The binder, a nanobody, covers a face of β-strands and adjoining loops on a carboxypeptidase regulatory-like domain-containing protein from Thermodesulfobacteriota. All structures and effects described here are model predictions, untested by experiment.

Target sequence: MRNHLSVFLLTLVFLCCATHGAHAHKVNIFAYVEGGTVFTESYFPDGKPVSGGLIEVQDTKGNKLLEGKTDEKGLFSFPLPKNENLTIIINATMGHKNSFLLKESEM

Starting nanobody: EVQLVESGGGQVETGGSLRLSCQASGSVDDIFIMAWFRQRPGKEREFVATIQLGTDRETYGSSVKGRFTISRDNAKSTVYLQMNSLKPEDTAVYYCYALEDDPRSWGQGTQVTVSS

In silico complex, binder last:
């Protein structure tokens, strides 16, 4: 009886955490180009910066072109590596992830 | 989906001023960035200014910093671009931009012409 009750309680807590956790995993990313440099800004939904988040930049074939970390203001910049569409991926702690497609027409 | 309508464009002499407005409508609750971009004749769209709607943090392109000011009203549905000390190289179609998680939205643009 105790072991079945403990398993039931752990299962119930896990289900509740899983549903609430789905909304907490989102981060926002914005990028633009100026003077041949790409500037990125990353924020949590409440507007707080993503400090120390991992940025990965991929070309249209999914090849990794570069990576870096956001600063205390959620900022990371890099020289434009190619004049083609770039996928800019932000990976914050605790599984918070998103991407921004920077289009060639925006370069 | 978000719809953006720009206004306030026109013709002005060098050294003059204009104020652009952008009204957002539709599904505006998820917008975290509003911005202005411009497209000069024969060029790609380029960044002008951004405002982060959660914090009111402003960022400016180097060519407009100190001359242009981005702002918004208290309702957060309208953003403005105050353009001072205008130069002929500021001649462009100015586009309002809004970013939510998916997808970003562009206005149709408003023409600004700065004459010598």
């Amino acid at each position: 009886m105790r072991n079945h009750l403990s398993v039931f309680l752990l299962t119930l807590v896990f289900l509740c955490c899983a549903t609430h956790g789905a909304h907490a995993h989102k981060v926002n990313i914005f990028a633009y180009v100026e003077g041949g440099t790409v500037f990125t800004e990353s924020y949590f939904p409440d507007g707080k910066p993503v400090s120390g988040g991992l940025i990965e930049v991929q070309d249209t074939k999914g090849n990794k072109l570069l990576e870096g970390k956001t600063d205390e203001k959620g900022l990371f910049s890099f020289p434009l590596p190619k004049n083609e569409n770039l996928t800019i991926i932000i990976n914050a702690t605790m599984g918070h992830k998103n991407s921004f497609l920077l289009k060639e027409s925006e370069m | 989906e978000v719809q953006l309508v720009e206004s306030g464009g026109g013709q002005v002499e060098t050294g003059g001023s204009l104020r652009l407005s952008c009204q957002a409508s539709g599904s505006v609750d998820d917008i975290f960035i509003m911005a202005w971009f411009r497209q000069r004749p024969g060029k790609e769209r380029e960044f002008v200014a951004t405002i982060q709607l959660g914090t009111d943090r402003e960022t400016y392109g180097s060519s407009v910093k100190g001359r242009f000011t981005i702002s918004r009203d208290n309702a957060k549905s309208t953003v403005y671009l105050q353009m001072n000390s205008l130069k002929p190289e500021d001649t462009a179609v100015y586009y309002c931009y809004a970013l939510e998680d998916d997808p970003r939205s562009w206005g149709q643009g408003t023409q600004v012409t700065v004459s010598s």

Residues are numbered sequentially along each chain, without an antibody numbering scheme. All mutations are in the binder, and each design is compared with the best so far, called the working design.

## Design 1: I33L and D56G

I33L in CDR1 with D56G in CDR2 may leave the binder about as potent as the starting design. Leucine lies against target F30 just as its isomer does, and position 56 makes no lasting contact with either side chain. Neither mutation is kept.

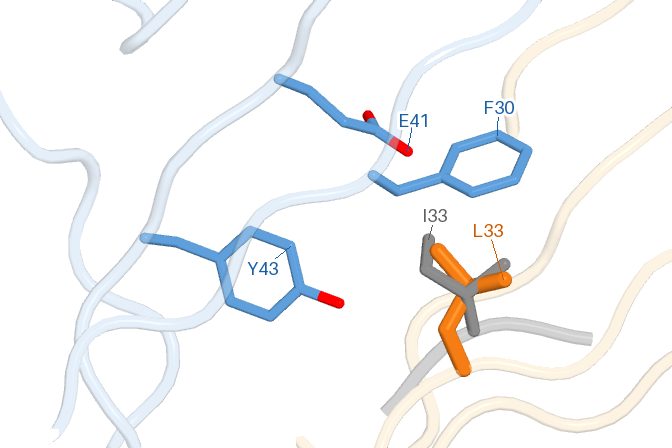
I33L near target F30, E41 and Y43, with the old side chain in gray, the new one in orange and target residues in blue. Throughout, dashed lines are the polar contacts of just the one model drawn; the description keeps to bonds found in a majority of the models.

## Design 2: I33L and G54A

I33L with G54A in CDR2 is predicted to enhance affinity. L33 again rests on target F30, while the added methyl group at 54 grazes the target loop at P45, D46 and G47, which glycine does not reach. Alanine may also stiffen CDR2, but neither mutation is tried alone. Both enter the working design.

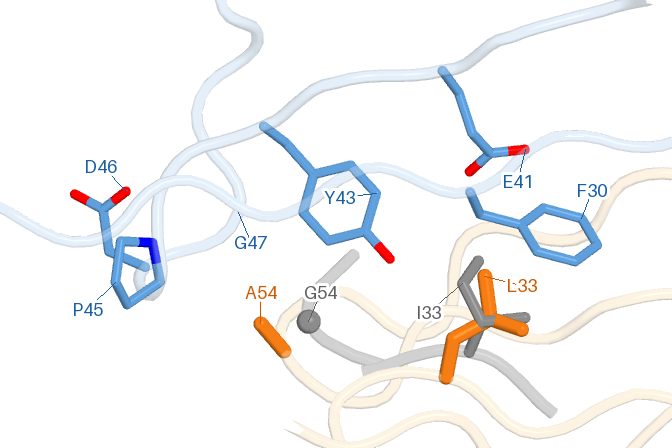
I33L and G54A with target F30, E41, Y43 and P45 to G47.

## Design 3: T50I

The modelled complex bearing T50I in CDR2 is likely looser than that of the working design. Both side chains touch target F30, but the binder's framework residue F47 now loses its contact with that ring. Disturbed packing around the ring may be the cost, and T50 stays.

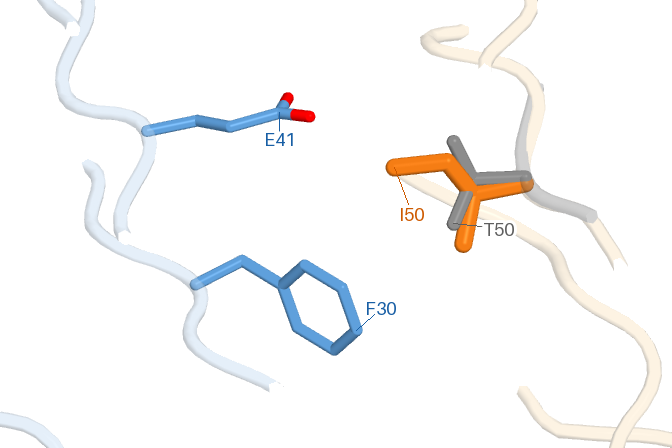
T50I beside target F30 and E41.

## Design 4: D101N

D101N in CDR3 moves predicted binding essentially nowhere. Aspartate lies against target K26 and forms a salt bridge with it, whereas the neutral amide only brushes target N28 and N98. The bridge appears dispensable, perhaps because water competes for it. The mutation is not retained.

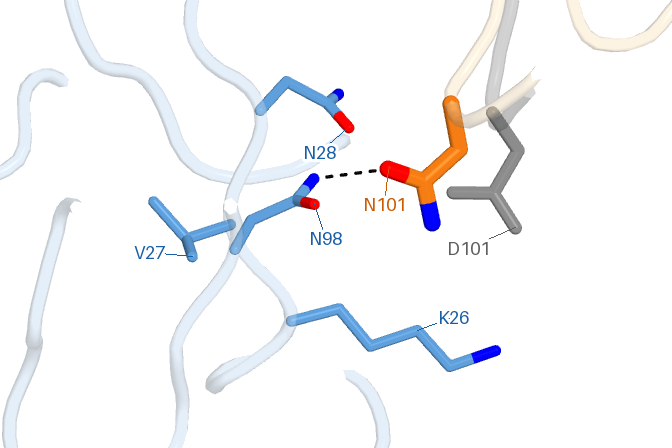
D101N among target K26, N28 and N98.

## Design 5: L33H

For L33H, the computed verdict is neutral. Histidine keeps the contact with target F30 and adds packing and a hydrogen bond to target Y43. Binder F32 also gains a backbone hydrogen bond to Y43, and binder T59 bonds to target E41. These gains may merely repay the cost of taking polar groups out of water, and L33 remains.

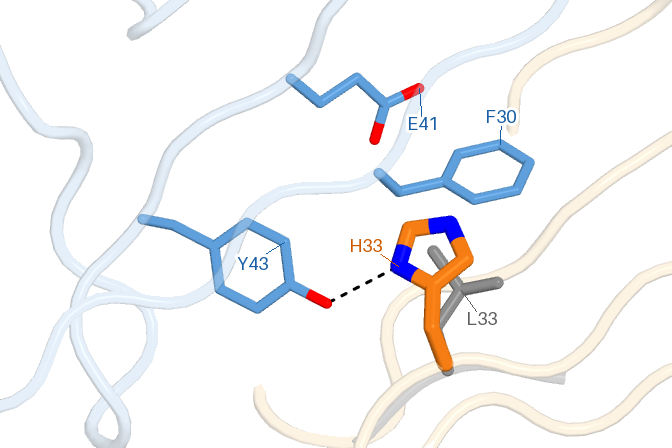
L33H near target F30, E41 and Y43.

## Design 6: F32H and L33F

F32H with L33F, both in CDR1, may render the binder far less potent. H32 retains the contacts with target N28 and Y43 and hydrogen-bonds to the latter, while F33 spans target F30 and Y43. Binder A54 settles on target D46, but binder F47 leaves F30. Greater polarity at 32 or crowding at 33 could be responsible, and the pair is discarded.

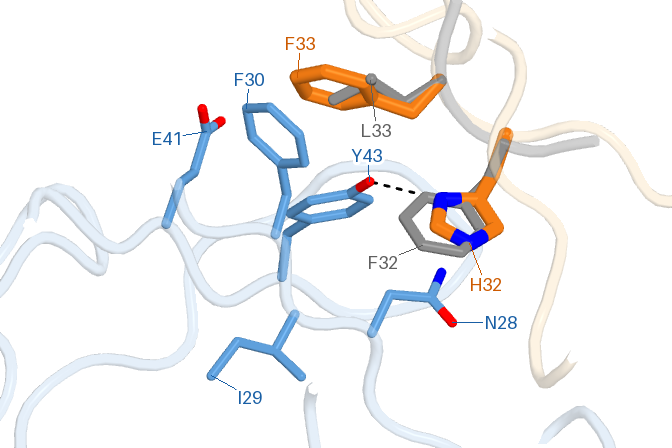
F32H and L33F with target N28, F30 and Y43.

## Design 7: L33M and R104V

L33M with R104V in CDR3 is predicted to be affinity-neutral. Flexible methionine reaches target Y43 as well as F30. Valine gives up all that arginine provides: packing on target F100, a hydrogen bond to the backbone of target L101 and a salt bridge with target E106. A new backbone hydrogen bond between binder R45 and target S105 may partly compensate. The working design is unchanged.

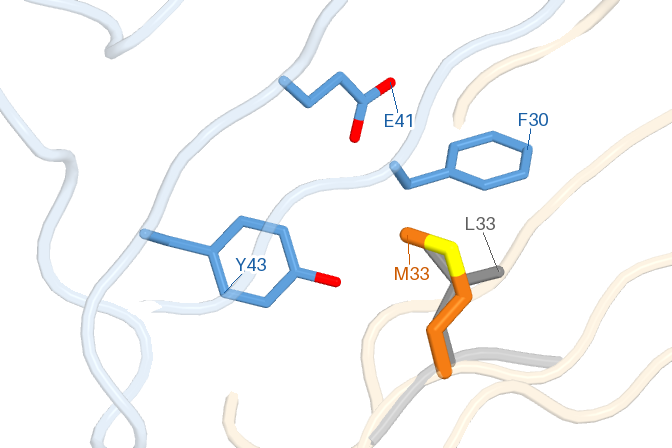
L33M near target F30, E41 and Y43.

## Design 8: D101Y and R104F

With D101Y and R104F in CDR3, the modelled complex is likely much looser. Y101 lies against target K26 and N98 but cannot form a salt bridge. F104 loses the arginine's contacts and only skims target K103. Each bridge is lost in an earlier design without evident cost, so the trouble may be losing both, or accommodating the rings. Neither mutation is kept.

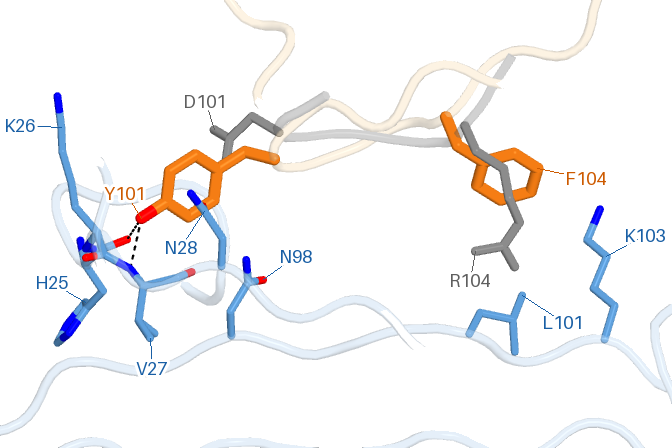
D101Y and R104F with target K26, N98, L101 and K103.

## Design 9: T55I

T55I in CDR2 leaves predicted binding about where it is. Isoleucine meets target G47 as threonine does, while binder A54 gains contact with target D46 and binder T59 bonds to target E41. A glycine in a loop probably offers little surface for a larger hydrophobic group, and T55 stays.

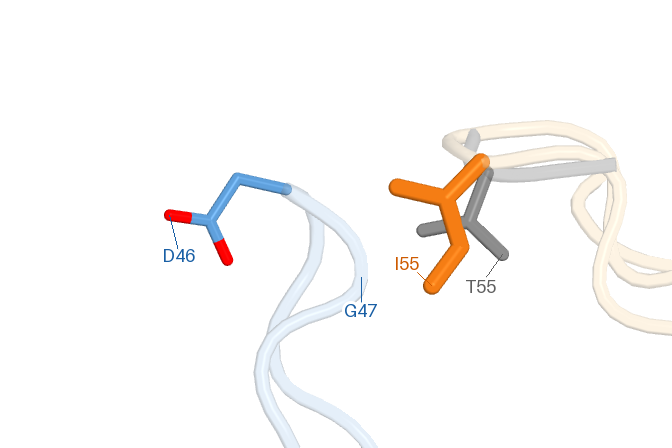
T55I beside target D46 and G47.

## Design 10: L33P and T55S

For L33P with T55S, the computed verdict is strongly unfavorable. P33 touches target F30 and Y43, and S55 still meets target G47, but the whole binder shifts. Its F32 loses target N28 and Y43, and its F47 loses target F30. Proline restricts the backbone and could distort CDR1, although its effect is not isolated. The pair is dropped.

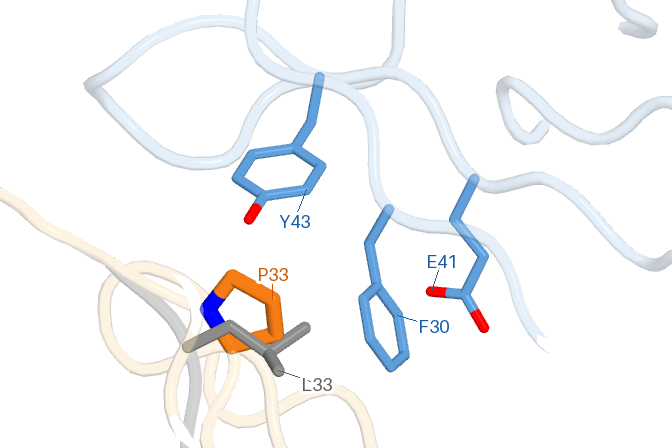
L33P near target F30, E41 and Y43.

## Design 11: D101E

D101E may leave the binder equally potent. The longer acid preserves the salt bridge with target K26 but no longer packs against that lysine. As with asparagine, the position seems tolerant of modest polar changes, and D101 remains.

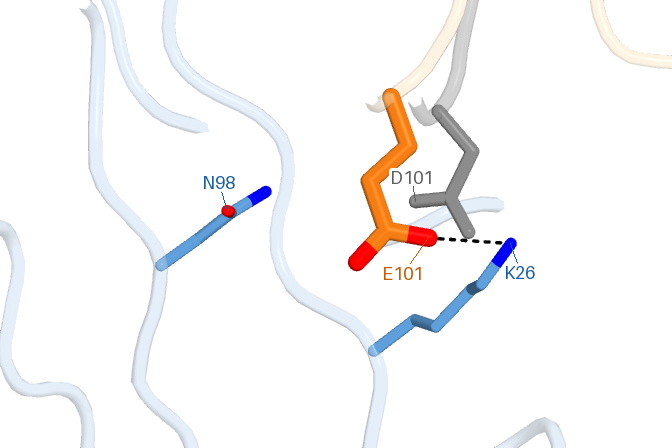
D101E with target K26 and N98.

## Design 12: L99D

L99D in CDR3 is predicted to reduce affinity. Leucine sits against the rings of target F30 and F100, whereas aspartate only grazes target I29, F30 and Y43. New contacts from binder F32, L33 and A54, to target P45, Y43 and D46 respectively, do not make up the loss. A charge probably suits this nonpolar patch poorly, and L99 stays.

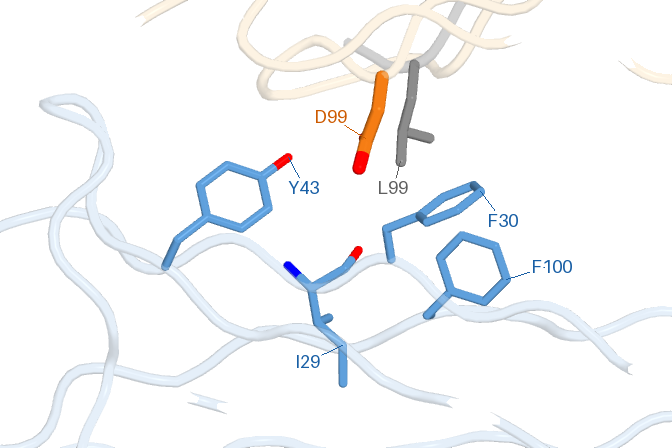
L99D among target I29, F30, Y43 and F100.

## Design 13: F32W

The modelled complex bearing F32W is likely tighter. In the working design, phenylalanine covers target N28 and Y43, and tryptophan extends this footprint to I29 and F30. The broader ring plausibly buries more of the strand surface. W32 joins the working design.

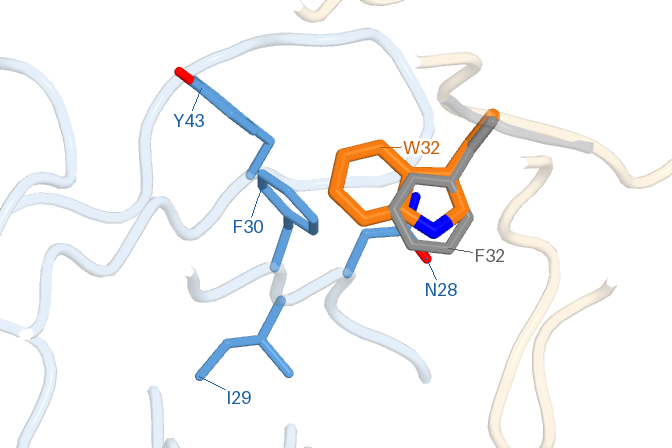
F32W against target N28, I29, F30 and Y43.

## Design 14: W32N and A54D

W32N with A54D pushes predicted binding sharply downward. Asparagine hydrogen-bonds to target Y43 and still touches N28, but gives up I29 and F30. D54 skims the same loop as alanine, bringing a negative charge near target D46. Lost packing and repulsion may both contribute, and neither mutation is kept.

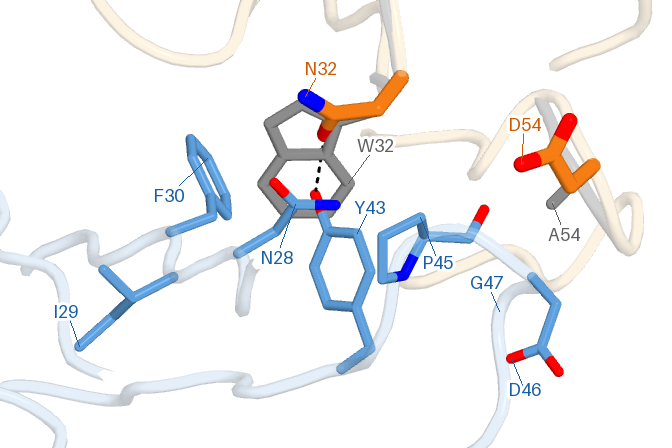
W32N and A54D with target N28 to F30, Y43 and P45 to G47.

## Design 15: T55S and Y97V

For T55S with Y97V in CDR3, the computed verdict is favorable. Both smaller side chains lose contact, S55 with target G47 and V97 with target F30. Elsewhere, binder E44 gains packing on target M107, and binder R57 on target Y43. Trimming may let the binder seat better, but the contacts do not show which mutation matters. Both are carried forward.

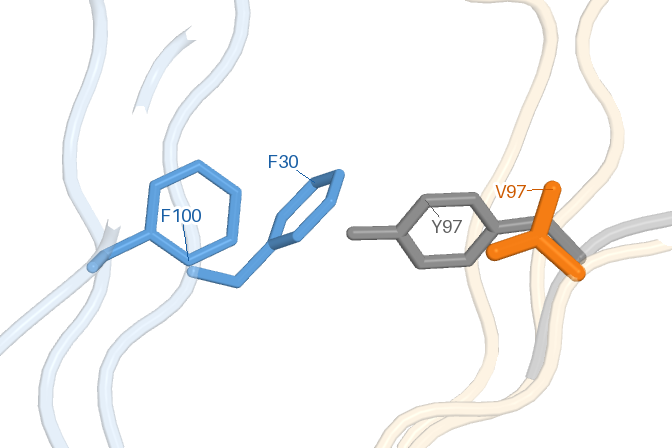
Y97V near target F30 and F100.

## Design 16: R57V and L99K

R57V in CDR2 with L99K may render the binder far less potent. Valine barely reaches target Y43, which arginine both packs against and hydrogen-bonds to. Lysine still touches target F30 and F100, but brings a charge to them. Binder E44 and R45 also lose target S105, and binder F47 loses F30. Either mutation could be costly, and both are discarded.

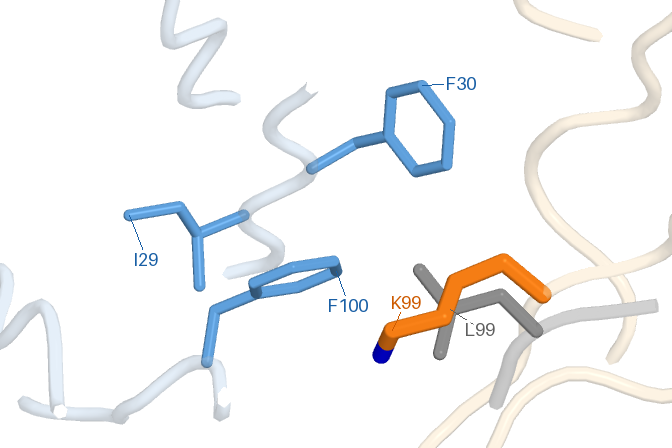
L99K with target I29, F30 and F100.

## Design 17: T50F and D102E

T50F with D102E in CDR3 is predicted to be affinity-neutral. F50 touches target E41 as well as F30, so bulk alone seems unlikely to explain the result with isoleucine. E102 preserves aspartate's packing on target L101 and its hydrogen bond to that residue's backbone, and also reaches target F100. The working design is unchanged.

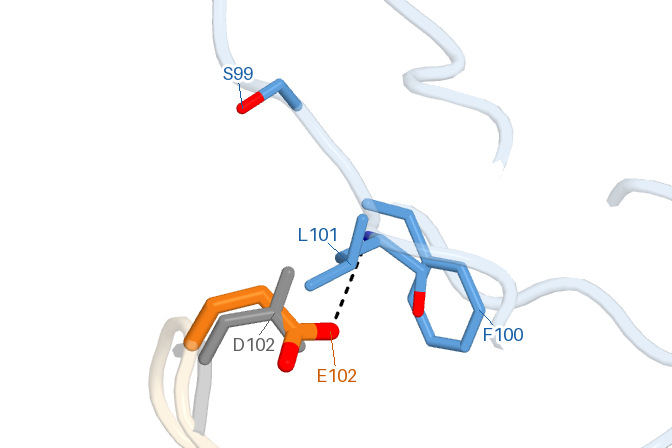
D102E beside target S99, F100 and L101.

## The resulting interface

The best design overall is design 15, carrying F32W, I33L, G54A, T55S and Y97V. It is predicted to bind far better than the starting nanobody, with a confidently modelled interface.

Final sequence: EVQLVESGGGQVETGGSLRLSCQASGSVDDIWLMAWFRQRPGKEREFVATIQLASDRETYGSSVKGRFTISRDNAKSTVYLQMNSLKPEDTAVYYCVALEDDPRSWGQGTQVTVSS

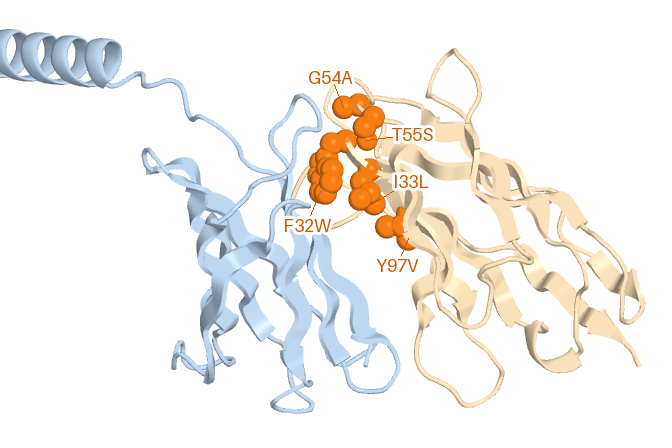
The final complex, with the target in pale blue, the binder in pale orange and side chains that differ from the start as orange spheres.

The predictions favor close, largely nonpolar packing around target F30, supplied by binder W32, L33, F37, F47, T50 and L99. The clearest preferences are a broad aromatic ring at 32 and an uncharged, hydrophobic side chain at 99. Position 33 accepts leucine, isoleucine, methionine or histidine, and the best design has small residues at 54, 55 and 97.

Polar contacts surround this core: binder R57 with target Y43, T59 with E41, and S62 with E34. In CDR3, the salt bridges from binder 101 and 104 seem individually expendable, but replacing both with aromatic rings is disfavored. The predictions also argue against charge at 99, isoleucine at 50 and changes that pull binder F47 off target F30. Polar residues at 32, proline at 33, aspartate at 54 and valine at 57 are suspect, though seen only alongside other mutations. Extra hydrogen bonds to target Y43 bring no predicted gain in the designs that add them from CDR1.